The target is the uncharacterized protein AF_1993 from Archaeoglobus fulgidus, or possibly one domain of it: NYYYEANYDKELVAYDEGVFNDRVHFTSELLGPGTYRIIAGGTGIVEDIEIIDRSGNVVAKHEDTTNLLYGSSNSFVVRVNYAPPNPGEEYEATIEIYRYVEK

The starting design is a 93-residue minibinder: SKVRITIKIEADSPEEAKKLLREILKFALELARKLGITVRYRIKIEDGTIEIEIFVEAEDPEVAREFAKKIEQLAREIADQMGVKVEITIEVE

Predicted structure:
Amino acid sequence: NYYYEANYDKELVAYDEGVFNDRVHFTSELLGPGTYRIIAGGTGIVEDIEIIDRSGNVVAKHEDTTNLLYGSSNSFVVRVNYAPPNPGEEYEATIEIYRYVEK
Amino acid sequence: SKVRITIKIEADSPEEAKKLLREILKFALELARKLGITVRYRIKIEDGTIEIEIFVEAEDPEVAREFAKKIEQLAREIADQMGVKVEITIEVE
Repeated sequence: NYYYEANYDKELVAYDEGVFNDRVHFTSELLGPGTYRIIAGGTGIVEDIEIIDRSGNVVAKHEDTTNLLYGSSNSFVVRVNYAPPNPGEEYEATIEIYRYVEK
Repeated sequence: SKVRITIKIEADSPEEAKKLLREILKFALELARKLGITVRYRIKIEDGTIEIEIFVEAEDPEVAREFAKKIEQLAREIADQMGVKVEITIEVE
């Protein structure tokens, strides 16, 4: 169900991709207050999506989804942790972050 | 003190669910500003339901509890006015 998205414009604020064979993470720039869609993908394992506050503290950790709809009244950083599907195996990792802006 | 407020919205139409969600978030963000606290939220959308988890952390436990109570009161009041079903859970961590 994408009803929320039908009433808001989405702005892509971060995108990255790469090919890796070890554990890696993507870390966003500091994101301002608002509602975001965070989509982690690729052919590897997405271990979690972490939310980090301005002080560098991990304030939330999501291990149950790779498509997170999340927001905050303050600024935060998104960090996504990836692992190879098998030790040493080459894999692709992707991250897309959209900010919702009311029309 | 940490409090989690879970609101499950079950509405006949996506427009009704979105309207209630929007009102809840608007109020929560405004109240958070007035109280000088940070709120975070996760939204889950399934067929026919919207679930929002609101997380608040405040130094004073009374502030966190007051926030949660006011959010619950508002959500129930608007849901009743709209004829929309809600289930609300408040957890103190």

The site has a strand edge and a helical patch. Binder strand 2 and the loop before it pair, backbone to backbone, with target L69, G71 and S73, while binder helix 1 lies against target Y3, Y4 and N7. All structures and binding effects here are a model's predictions, presumably reasonable but not measured. Each mutant makes replacements in the incumbent, the best binder so far.

## Mutant 1

Binder R22, in helix 1, grazes target N7, Y8 and E102, while binder E57, in strand 3, has no lasting target contact. What does R22E+E57I do?

Predicted affinity is slightly higher, making this the incumbent. E22 rests against target Y8 and hydrogen-bonds to it, while I57 stays off the interface. A carboxylate suits a tyrosine hydroxyl, which may explain the gain, though neither replacement is tested alone.

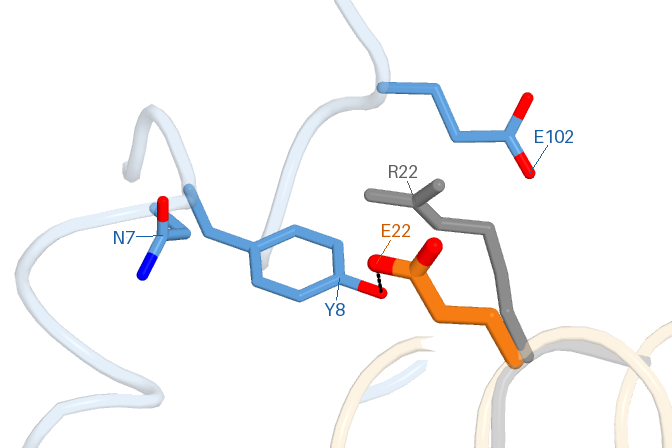
R22E beside target N7, Y8 and E102, with the old side chain gray, the new one orange and target residues blue. Only one of the repeated predictions is pictured each time, with dashes for its possible hydrogen bonds; the text goes by what most predictions agree on, which may be fewer bonds.

## Mutant 2

Binder loop residue V39 hydrogen-bonds through its backbone to target S73, and binder I57 makes no steady contact. How does V39I+I57E fare?

It scores slightly above the incumbent and takes over, carrying E22 and I39 with E57 restored. The I39 backbone adds a hydrogen bond to target S72, and binder I45 meets target N1. The larger side chain may adjust the loop, but position 57 could also contribute.

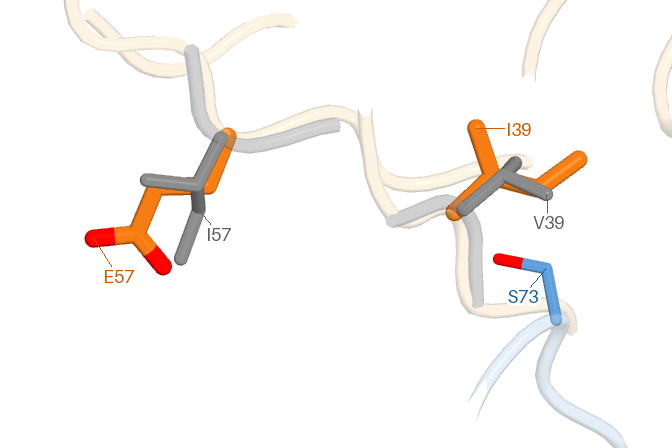
V39I+I57E, shown with target S73.

## Mutant 3

In the same binder loop, I37 brushes target S73, and the I39 backbone bonds to target S72 and S73. What follows from I37Y+I39V?

Predicted affinity is lower. Y37 still only skims target S73, and V39 lacks the bond to target S72. The ring may add bulk that the loop cannot use.

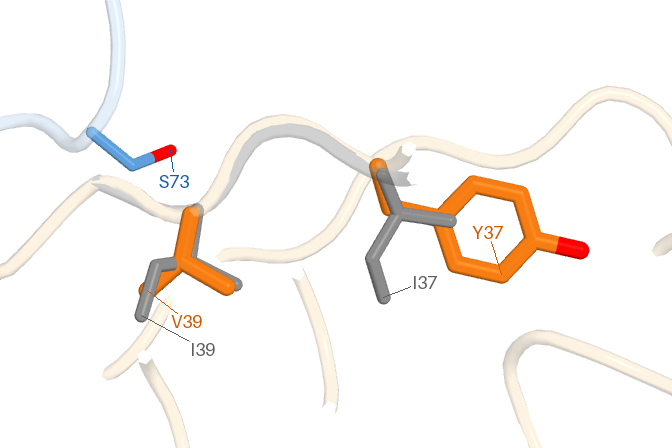
I37Y+I39V, shown with target S73.

## Mutant 4

Binder D47, in a loop, and T49, in strand 3, have no steady target partners, whereas I39 bonds to target S72 and S73. Where does I39V+D47N+T49K land?

It scores far below the incumbent. N47 and K49 remain off the interface, V39 loses the bond to target S72, and binder I50 leaves target Y3. These small contact changes do not explain so large a drop.

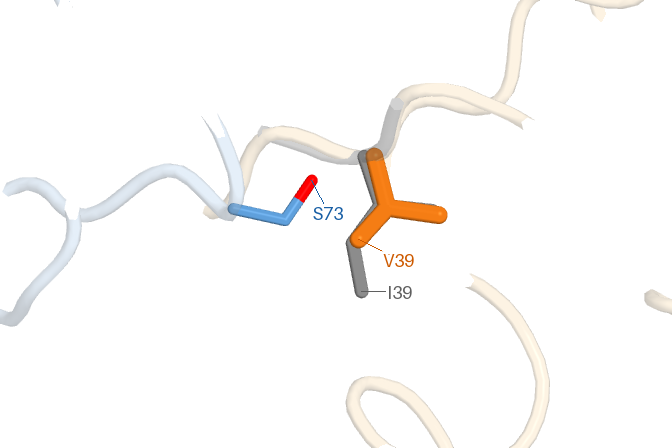
I39V next to target S73.

## Mutant 5

Binder L21, in helix 1, leans on target Y4, and binder I39 holds its backbone bonds. What is the effect of L21F+I39V?

The mutant has lower predicted affinity. F21 touches target Y4 without finding new partners, and V39 bonds only to target S73. A rigid ring may fit this spot less well than leucine, though its effect is not isolated.

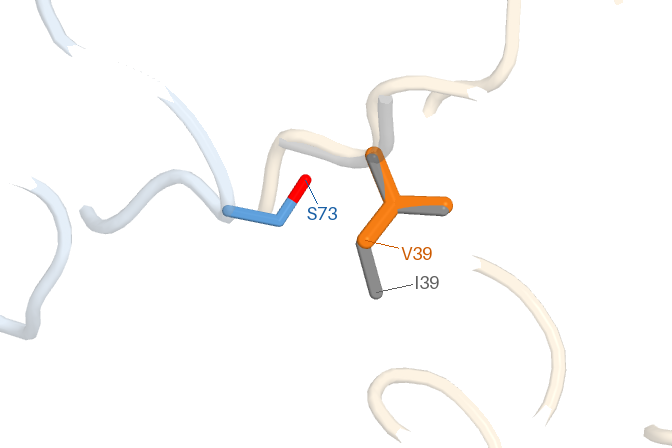
The I39V replacement and target S73.

## Mutant 6

Binder R40, in strand 2 just after I39, lies against target V59 and Y70 and hydrogen-bonds to the latter. How does I39V+R40L compare?

It scores slightly below the incumbent. L40 touches target V59, Y70 and S72, and binder R42 also reaches that tyrosine. However, the hydrogen bonds to target Y70 and S72 are gone, and the added packing perhaps fails to make up for them.

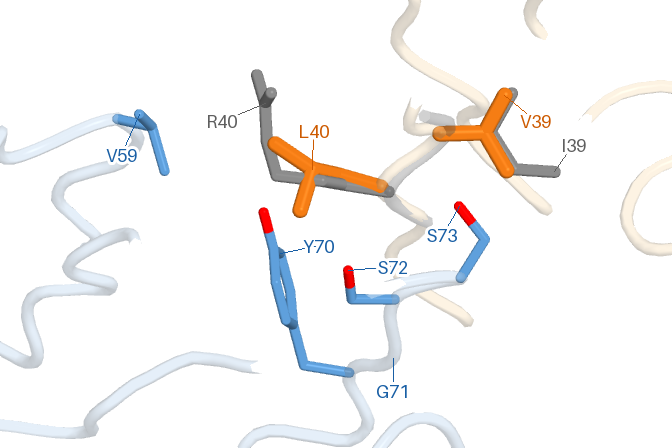
I39V+R40L with target V59, Y70, G71, S72 and S73.

## Mutant 7

Binder E22 hydrogen-bonds to target Y8, and binder I39 to target S72 and S73. What happens with E22Q+I39V?

Predicted affinity comes out slightly lower. V39 keeps the backbone bonds this time, while Q22 trades the bond to target Y8 for contact with target Y3. A neutral amide is a weaker acceptor than a carboxylate, a plausible reason for the dip.

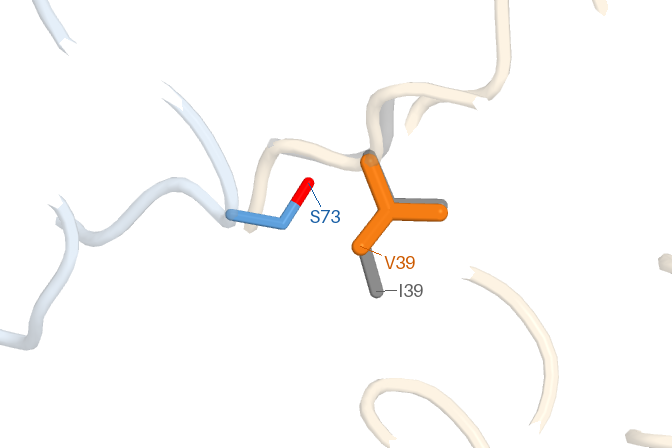
I39V alongside target S73.

## Mutant 8

Binder L29, in helix 1, touches target S73, which also bonds to the backbone of binder I39. What does L29W+I39V bring?

Scoring slightly above the incumbent, it becomes the new one, with E22, W29 and the original V39. W29 spreads over target P33, G34, S72 and S73, and binder T38 meets target N74. Binder V39 and Y41 lose their contacts with target S72, as does binder I50 with target Y3. The broad indole probably suits this patch of small residues, although it is not tested alone.

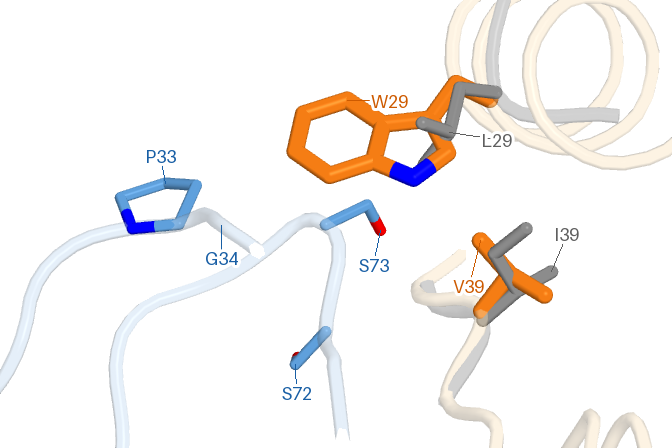
L29W+I39V with target P33, G34, S72 and S73.

## Mutant 9

Binder K18, in helix 1, currently rests on target N7. How does K18F alone perform?

Predicted affinity is slightly higher, and F18 joins the incumbent. Its ring contacts target Y3, Y4, N7 and Y8. This tyrosine-rich surface likely prefers a nonpolar partner to a charged one.

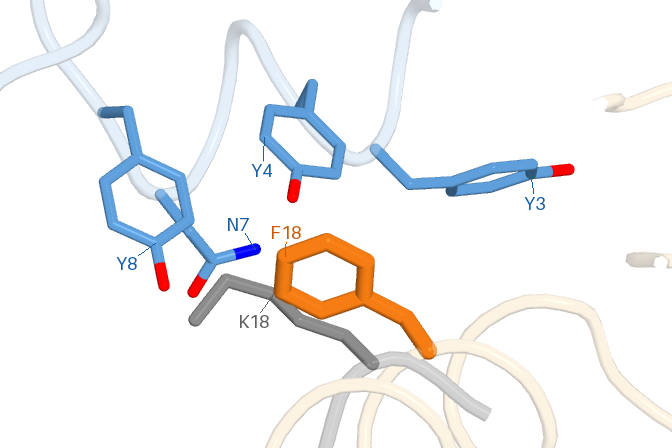
K18F with target Y3, Y4, N7 and Y8.

## Mutant 10

Binder I43, in strand 2, sits against target L69 and pairs with its backbone. What comes of I43Y?

This mutant scores far below the incumbent. The binder cannot be placed reliably, so its new contacts are unknown. Isoleucine is compact and favors strands, and a long ring with a polar tip may crowd the pairing.

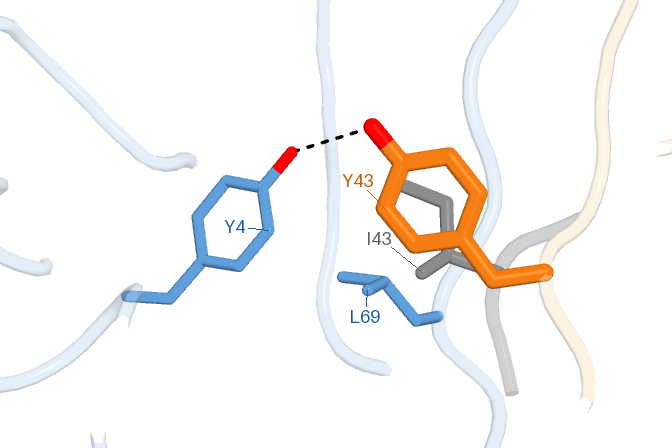
I43Y with target Y4 and L69.

## Mutant 11

Binder F18 covers target Y3, Y4, N7 and Y8, and binder W29 covers target P33, G34, S72 and S73. Binder F55, in strand 3, has no regular target contact. Where does F18K+W29L+F55Y stand?

Its predicted affinity is lower. K18 touches only target N7, L29 only target S73, and Y55 stays off the interface, though binder Y41 regains target S72. Reduced nonpolar coverage is a likely cause, but a cost from Y55 cannot be excluded.

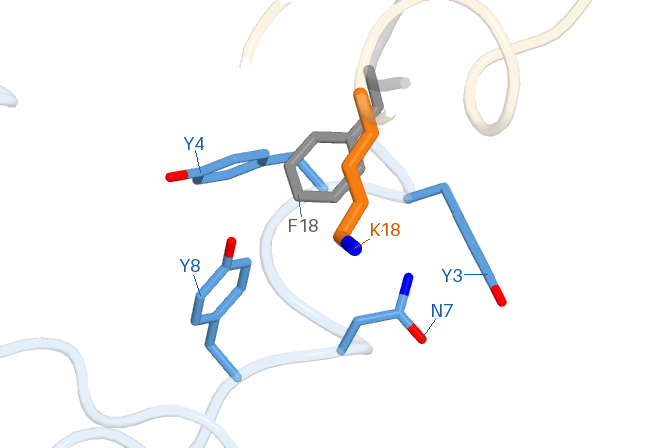
F18K with target Y3, Y4, N7 and Y8.

## Mutant 12

Binder F18 still faces the target's helical tyrosines, and binder W29 the patch around target G34. What about F18M+W29L?

It scores about level with the incumbent, which stays. M18 lies against target Y3 and Y4, and L29 against target S73. Binder Y41 picks up target S72, and binder I45 target Y4. Flexible, nonpolar methionine may stand in for phenylalanine, and tryptophan appears dispensable in this combination.

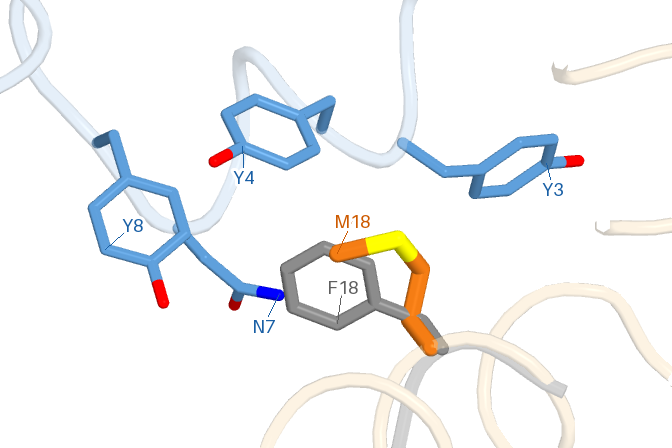
F18M with target Y3, Y4, N7 and Y8.

## Mutant 13

With binder F18 on the target helix and binder W29 over target P33, G34, S72 and S73, what does F18K+W29Y do?

The pair scores below the incumbent. Y29 touches target S73 and hydrogen-bonds to the backbone of target G34 and S72, while K18 contacts target Y4, N7 and Y8. Binder E22 settles against target Y8 but also nears the like-charged target E102. That repulsion, or lysine's charge among the tyrosines, may outweigh the new bonds.

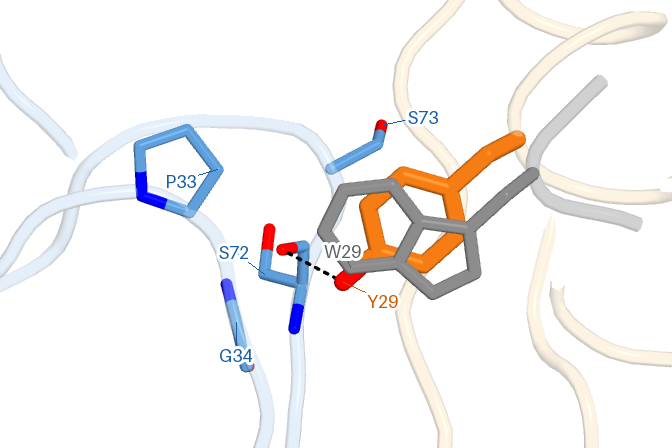
W29Y with target P33, G34, S72 and S73.

## Mutant 14

Binder loop residue T38 touches and hydrogen-bonds to target N74, while binder F18 and W29 cover their usual patches. How does F18K+W29L+T38R fare?

Predicted affinity is far lower. R38 touches target N74 without the hydrogen bond. K18 contacts target Y3 and bonds to target N7, L29 keeps only target S73, and binder Y41 regains target S72. The drop exceeds that of mutant 11, which shares F18K+W29L, suggesting that arginine fits this loop poorly.

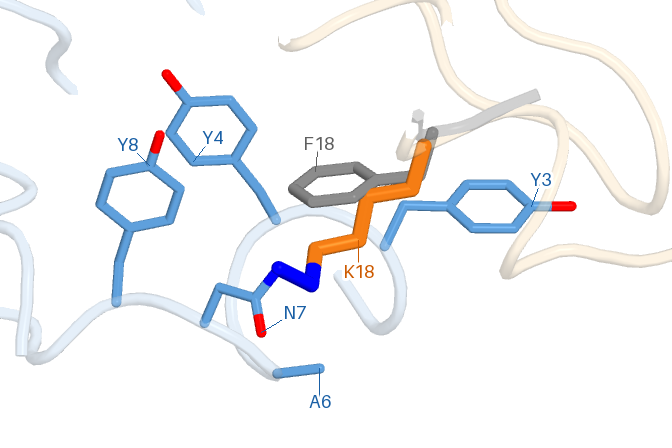
F18K with target Y3, Y4, A6, N7 and Y8.

## The final design

The best design is mutant 9, which differs from the start by K18F+R22E+L29W. It scores far above the start, and its interface is predicted with confidence.

Its sequence is: SKVRITIKIEADSPEEAFKLLEEILKFAWELARKLGITVRYRIKIEDGTIEIEIFVEAEDPEVAREFAKKIEQLAREIADQMGVKVEITIEVE

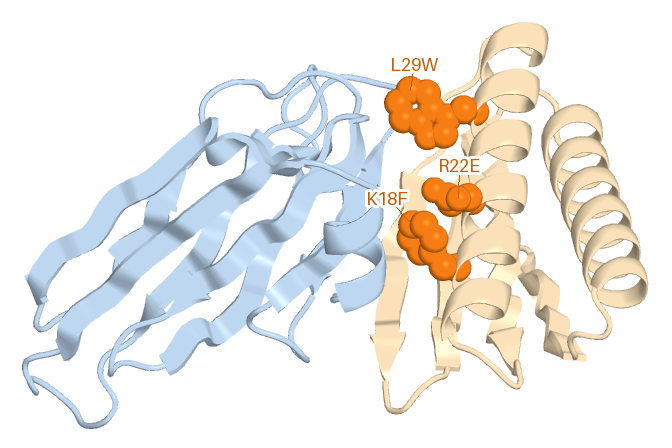
The final complex, with the target pale blue, the binder pale orange and side chains that differ from the start as orange spheres.

## What this target wants

The predictions favor a binder whose V39, Y41 and I43 pair with the backbone of target S73, G71 and L69. Polar side chains support this pairing: binder T38 and Y41 hydrogen-bond to target N74 and T35 respectively, and binder R42 and K44 form salt bridges with target D64. Binder R40 covers target V59 and Y70, and position 39 accepts valine or isoleucine.

On binder helix 1, they favor a nonpolar side chain at 18 for the target's tyrosines and glutamate at 22 for target Y8. Tryptophan at 29 suits the patch around target G34, though leucine serves about as well when paired with M18.

The clearest thing to avoid in the binder is tyrosine at 43, and lysine at 18 is a weaker choice than phenylalanine. Binder F21, Q22, Y37, R38, L40 and N47 with K49 also merit caution, although their lower predicted affinities all come from mutants carrying other replacements.